A binder for this site, on a DUF4376 domain-containing protein from Pseudomonas, has to deal with a chemically mixed surface. The target's helices display leucines, alanines and a tryptophan among arginines and glutamines. Nonpolar surface needs covering, while the polar groups beside it need either a partner or continued access to water. The starting design is a helical minibinder of 63 residues.

Target sequence: MMDVALALEDLVPAACRGGSLTDNTREQYEALRWEDDRPKPTWEQLESAWAERQPEIAREDFKEERRKAVAAITVELDGQVFDGNEVSQSRMARAILALVDGEEAPWVLHDNTVITVTRDKLLAVLRLAGKRQTELWIPPANVS

Starting binder sequence: MSKEEELDVAFDELAEEFFRYGDEEYLRERAREYFPNLPDEVFEVIFEYLGTQYTSEYYELFN

All structures and effects here are computed predictions, and real binding may differ from them.

At the start, the binder's third helix lies across the site, running from target Arg119 and Leu123 to Trp137 and Ile138. Its first helix and the loop residues Phe35 and Leu38 gather around target Leu97, with the first helix also reaching target Arg94. Each mutant is built on the template, meaning the best design so far, and compared with it.

V45F is predicted to be severely damaging. Binder Val45, in the third helix, rests against target Leu123 and Leu126, and with phenylalanine there the complex can no longer be placed reliably. No new contacts can be read, but a likely explanation is that the ring is too large for a space that suits valine. The template keeps Val45.

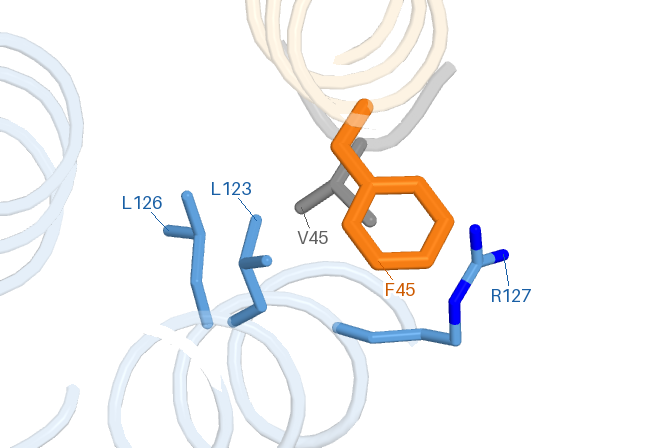
V45F beside target Leu123, Leu126 and Arg127, with the old side chain in gray, the new one in orange and target residues in blue. These views use one predicted model apiece and draw its polar contacts as dashes; the text goes by what most predictions agree on, which may be fewer bonds.

Q53F is expected to hurt badly. Gln53, farther along the same helix, only grazes target Glu86, Gln89 and Gln133. Phenylalanine retains just a faint contact with Glu86, and binder Val42 loses touch with target Arg119. A rigid nonpolar ring may be a poor match for these polar neighbours, although such small contact changes hardly explain the size of the loss. The mutation is dropped.

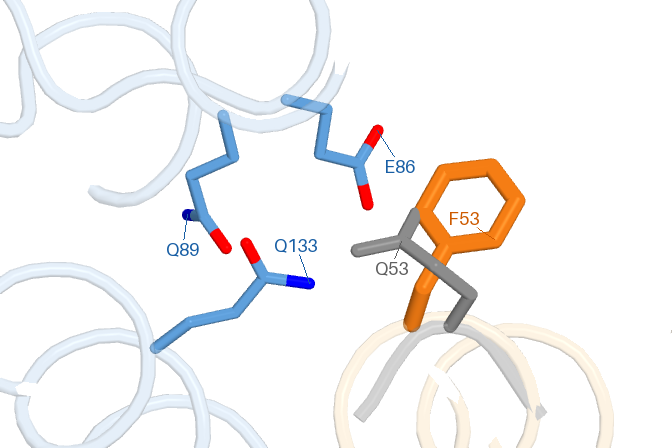
Q53F with target Glu86, Gln89 and Gln133.

D8N is predicted to be advantageous. In the first helix, the salt bridge from Asp8 to target Arg94 becomes a hydrogen bond from a neutral amide of similar size. The third helix adjusts too. Binder Gln53 takes over from Ser56 in hydrogen bonding to target Gln133, Tyr58 meets target Trp137 as Ser56 and Tyr59 stop stacking against it, and Phe62 reaches target Arg66. Giving up a charge pair is not an obvious gain, so the benefit may lie in this wider adjustment. The mutant becomes the template.

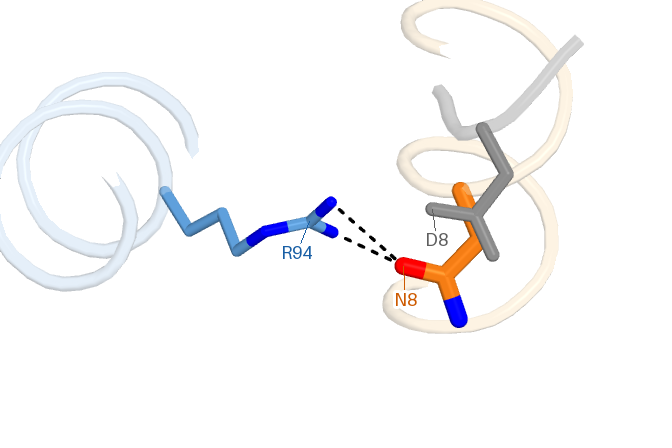
D8N next to target Arg94.

K3Y/L7F/F11I is predicted to be very harmful. All three positions belong to the first helix. Tyr3 leans on target Leu97, which Lys3 only brushed, and Phe7 contacts target Ala93 and Leu97 where Leu7 contacted Arg94 and Leu97. Ile11 loses the hold that Phe11 had on Arg94 and Leu97. The binder shifts, and its Ile46 leaves target Ile96. The added rings apparently cannot make up for the one removed, but no mutation can be blamed individually. None is kept.

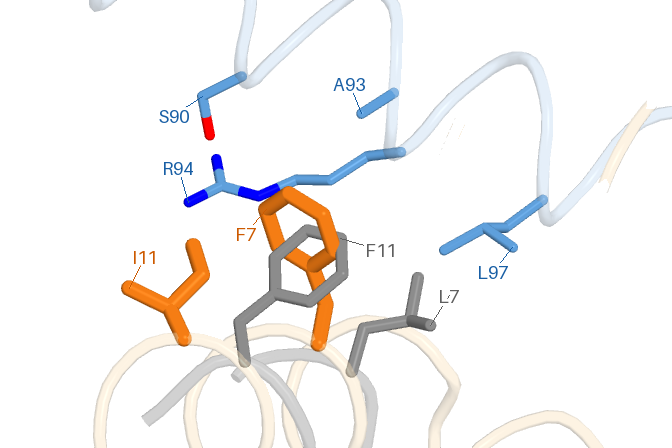
L7F/F11I with target Ser90, Ala93, Arg94 and Leu97.

With Y49I, the predicted damage is large. Binder Tyr49 sits midway along the third helix and spans target Gln89, Ser90, Ala93 and Leu126. The isoleucine mutant has no dependable binding geometry. A shorter, branched side chain presumably cannot cover the area that a flat ring does, leaving the centre of the interface underfilled. Tyr49 stays.

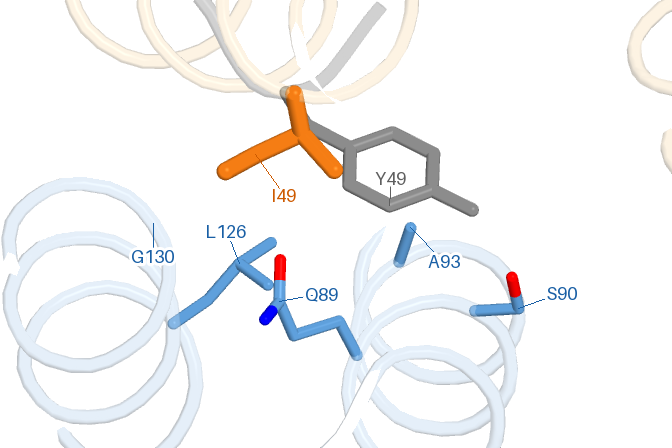
Y49I with target Gln89, Ser90, Ala93, Leu126 and Gly130.

Q53M is expected to hurt. In this template, binder Gln53 hydrogen bonds to target Gln89 and Gln133. Methionine is similarly flexible but lacks the amide, and lies against target Glu86 instead. The binder moves, so that its Ser56 bonds to target Gln133 and Trp137 while its Tyr58 and Phe62 lose their contacts around target Trp137 and Arg66. The cost could come from that movement as much as from the lost bonds. The template is unchanged.

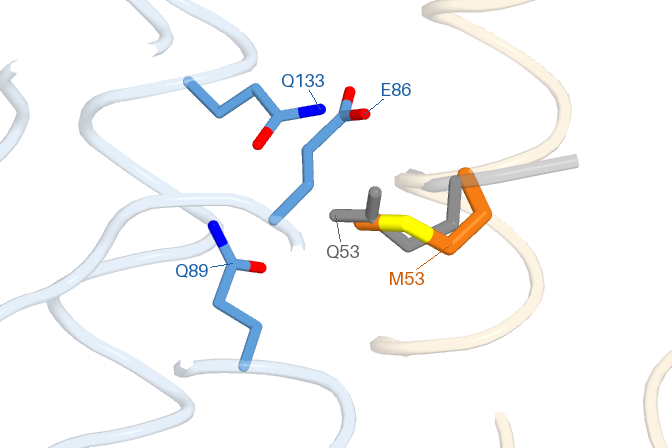
Q53M near target Glu86, Gln89 and Gln133.

G22P/L50M/T52V is predicted to be helpful. Neither loop position 22 nor third-helix position 50 engages the target consistently, before or after. Val52 replaces the threonine hydroxyl with a methyl group and contacts target Gly130 as well as Gln133. Glycine leaves backbone exposed, which could suit a small nonpolar partner. As the binder resettles, its Asp12 forms a salt bridge with target Arg94, Leu7 reaches target Ala98 and Val45 reaches target Arg127, while contacts from Val42, Ile46 and Tyr58 lapse. Proline might also stiffen the loop, so the credit belongs to the set, which is carried forward as the template.

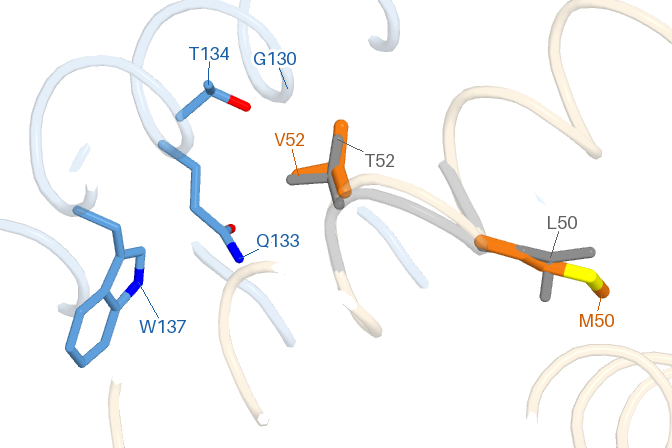
T52V and L50M with target Gly130, Gln133, Thr134 and Trp137.

R20E/Q53M/N63Q is predicted to be tolerated, without a clear gain. The charge reversal at binder position 20 lies away from the interface, and the terminal residue only skims target Lys63 and Arg66 as either amide. Met53 trades the glutamine's hydrogen bonds for nonpolar contact with target Glu86 and Gln89. The template is retained.

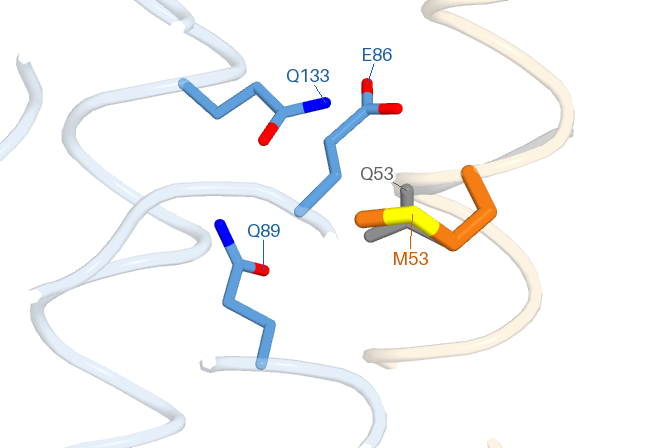
The Q53M mutation of this mutant, with target Glu86, Gln89 and Gln133.

Q53M alone, on this newer template, is predicted to be harmless. Methionine again gives up the bonds to target Gln89 and Gln133 and settles against Glu86, but this time the binder stays in place. The same mutation was costly earlier, which suggests that the value of those bonds depends on how the rest of the binder is seated. With nothing gained, Gln53 remains.

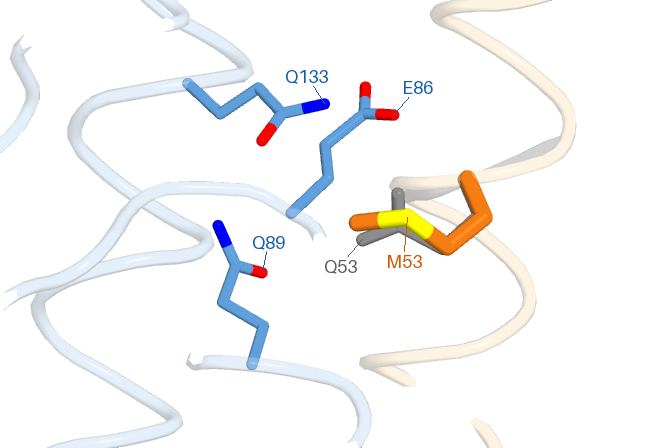
Q53M as a single mutation, with target Glu86, Gln89 and Gln133.

E48W/Q53T/S56L is expected to hurt greatly. These mutations remove polar interactions along the third helix. Trp48 lies over target Arg127 and Gly130 but forfeits the salt bridge from Glu48 to Arg127. Thr53 falls short of the target glutamines. Leu56 touches target Gln133, Thr134 and Trp137, without the hydrogen bonds that serine made to Gln133 and Trp137. Binder Leu7, Tyr49 and Val52 also lose contacts. Added bulk seems a poor exchange for matched polar groups, though the individual effects cannot be separated. The set is discarded.

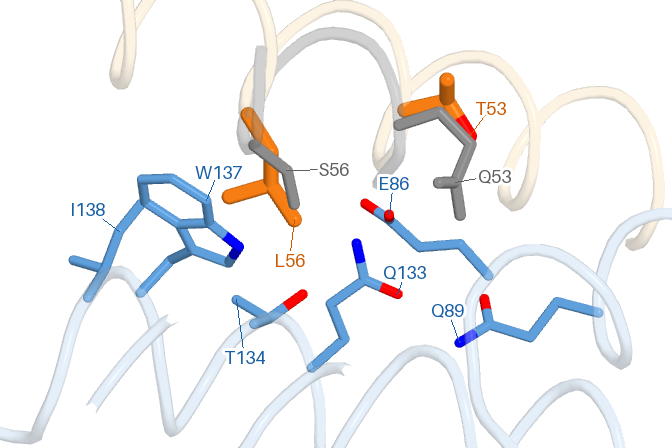
S56L and Q53T with target Glu86, Gln89, Gln133, Thr134, Trp137 and Ile138.

The reversion N8D is predicted to make no real difference. Binder Asp8 restores the salt bridge to target Arg94 in place of the asparagine's hydrogen bond. The earlier advantage of asparagine therefore seems to depend on context, perhaps because binder Asp12 now pairs with that arginine too. The template keeps Asn8.

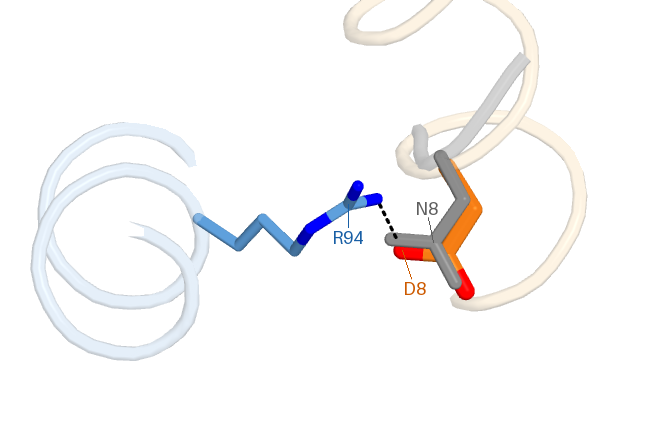
N8D beside target Arg94.

For V42I/Y49F/S56F, the prediction is severe harm. In the third helix, Ile42 adds target Leu123 to the valine's contact with Arg119, and Phe49 preserves the tyrosine's contacts. Phe56, however, loses the serine's hydrogen bonds to target Gln133 and Trp137 and finds no lasting partner. Binder Leu7 comes away from target Arg94 and Leu97, and Val52 from target Gly130. The contacts make position 56 the leading suspect, without clearing the other two. All three mutations are dropped.

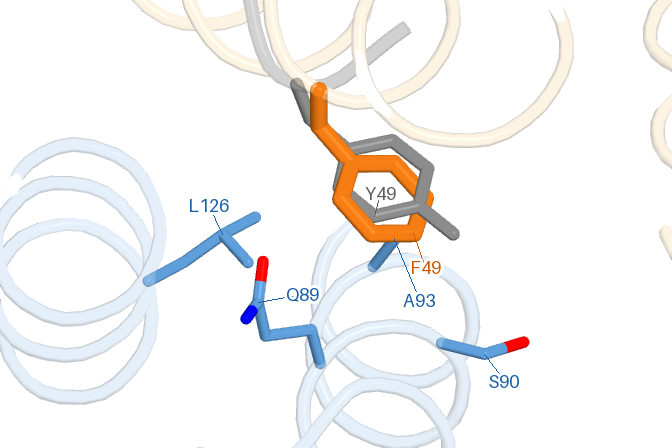
Y49F with target Gln89, Ser90, Ala93 and Leu126.

A10K/E13R/I46L is predicted to be tolerated. The new positive charges on the first helix do not engage the target. In the third helix, Leu46 keeps the isoleucine's contacts with target Ala93 and Leu97 and adds Ile96. Meanwhile binder Leu7 loses target Arg94 and Ala98, and binder Glu41 approaches the like-charged target Asp120. Gains and losses may cancel, and the template stands.

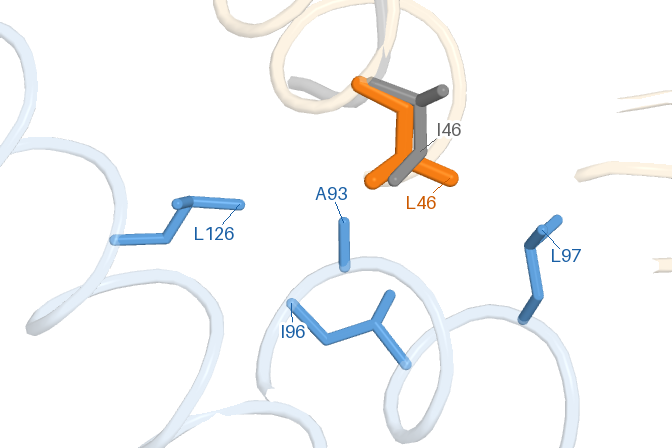
I46L with target Ala93, Ile96, Leu97 and Leu126.

N63Q is expected neither to help nor to hurt. The binder's terminal asparagine is only loosely near target Lys63 and Arg66, whereas the glutamine mutant makes a backbone hydrogen bond with target Arg59. A bond at an exposed, mobile chain end is probably worth little. The mutation is not adopted.

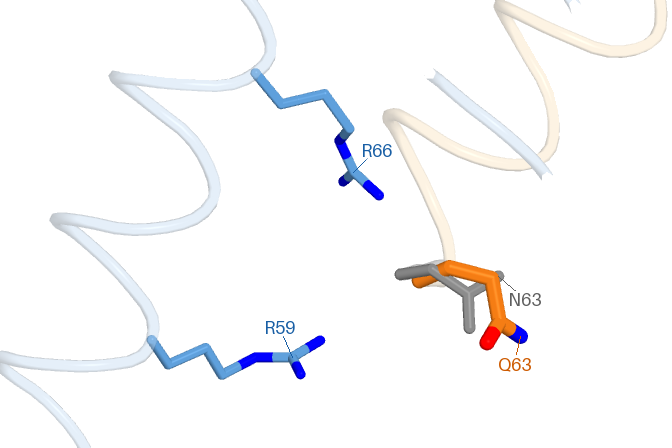
N63Q near target Arg59 and Arg66.

L38G is predicted to be highly damaging. Binder Leu38, in the loop before the third helix, helps to cover target Leu97. Glycine removes that contact, and a new one between binder Val42 and target Ile96 does not compensate. Losing the side chain probably both opens the nonpolar cluster and loosens the loop. Leu38 is kept.

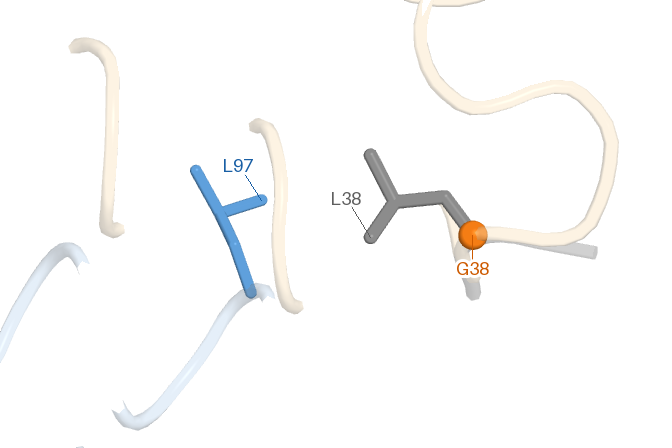
L38G next to target Leu97.

A15S/F43I/V52T is predicted to be harmful. Binder positions 15 and 43 make no sustained contact with the target, and Thr52 touches target Gly130 and Gln133 just as valine does. Binder Val42 gains target Leu123, while Leu7 loses target Arg94. These contacts do not explain the decline well. It could reflect the returning hydroxyl at position 52 or poorer packing within the binder. The template stays as it is.

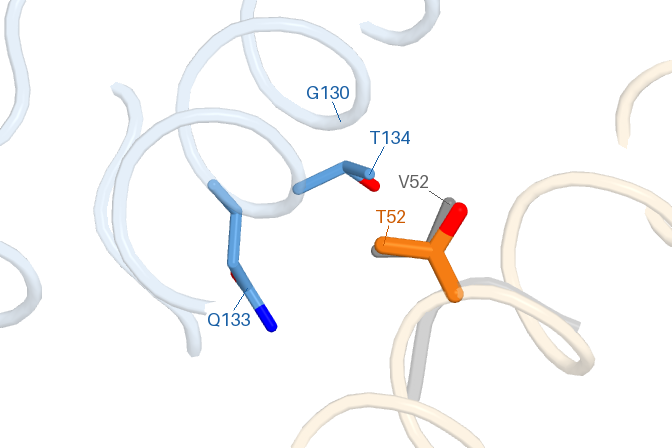
V52T with target Gly130, Gln133 and Thr134.

A31G/F35L/Q53M is predicted to be harmless overall. Position 31, in the second helix, is off the interface. Leu35 no longer reaches target Leu97 as Phe35 did, and Met53 again swaps its hydrogen bonds for contact with target Glu86. Binder Ile46 also leaves Leu97, and Leu7 leaves target Arg94 and Ala98. The contacts do not show why these losses cost so little, but Phe35 appears more dispensable than Leu38. The mutant is not carried forward.

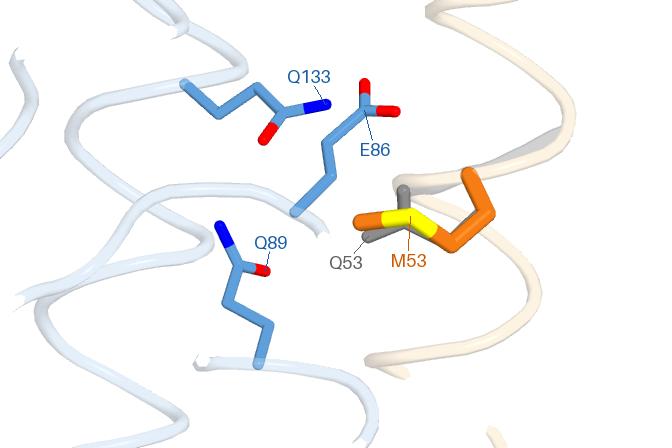
Q53M from the A31G/F35L/Q53M mutant, with target Glu86, Gln89 and Gln133.

The best design overall is D8N/G22P/L50M/T52V. It is predicted to be a large improvement on the start, with a confidently modelled interface.

Final binder sequence: MSKEEELNVAFDELAEEFFRYPDEEYLRERAREYFPNLPDEVFEVIFEYMGVQYTSEYYELFN

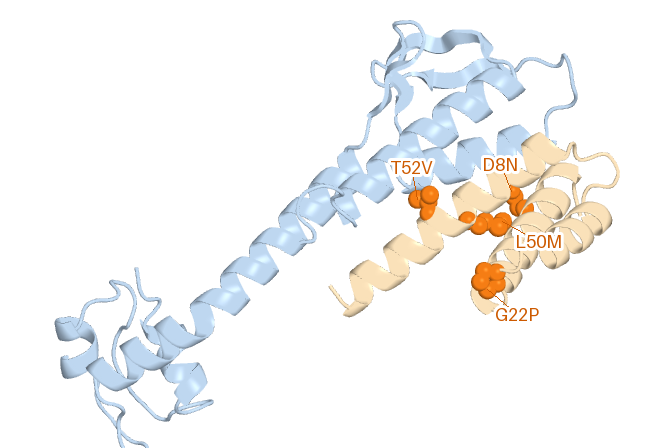
The whole final complex, with the target in pale blue, the binder in pale orange and side chains that differ from the start as orange spheres.

For this target, the predictions favor a closely fitted nonpolar centre with polar partners around it. Target Leu97 is covered by binder Leu7, Phe11, Leu38 and Ile46, with Phe35 seemingly less important and leucine acceptable at 46. Binder position 45 suits a compact residue such as valine against target Leu123, and position 49 suits the broad ring of tyrosine over target Ala93 and Leu126. Valine at 52, facing target Gly130, is favored, though only on evidence from combined mutations.

Among the polar positions, the preferred binder offers Asp12 and either asparagine or aspartate at 8 to target Arg94, and Glu48 to target Arg127. It keeps a small hydrogen-bonding serine at 56 for target Gln133 and Trp137, with Tyr59 against target Trp137 and Ile138. Glutamine at 53 pairs with target Gln89 and Gln133, while methionine there is tolerated only in some backgrounds. The predictions argue against phenylalanine at 45 or 53, isoleucine at 49 and glycine at 38, and, less directly, against bulky nonpolar residues at 56 or rearranging the rings of the first helix.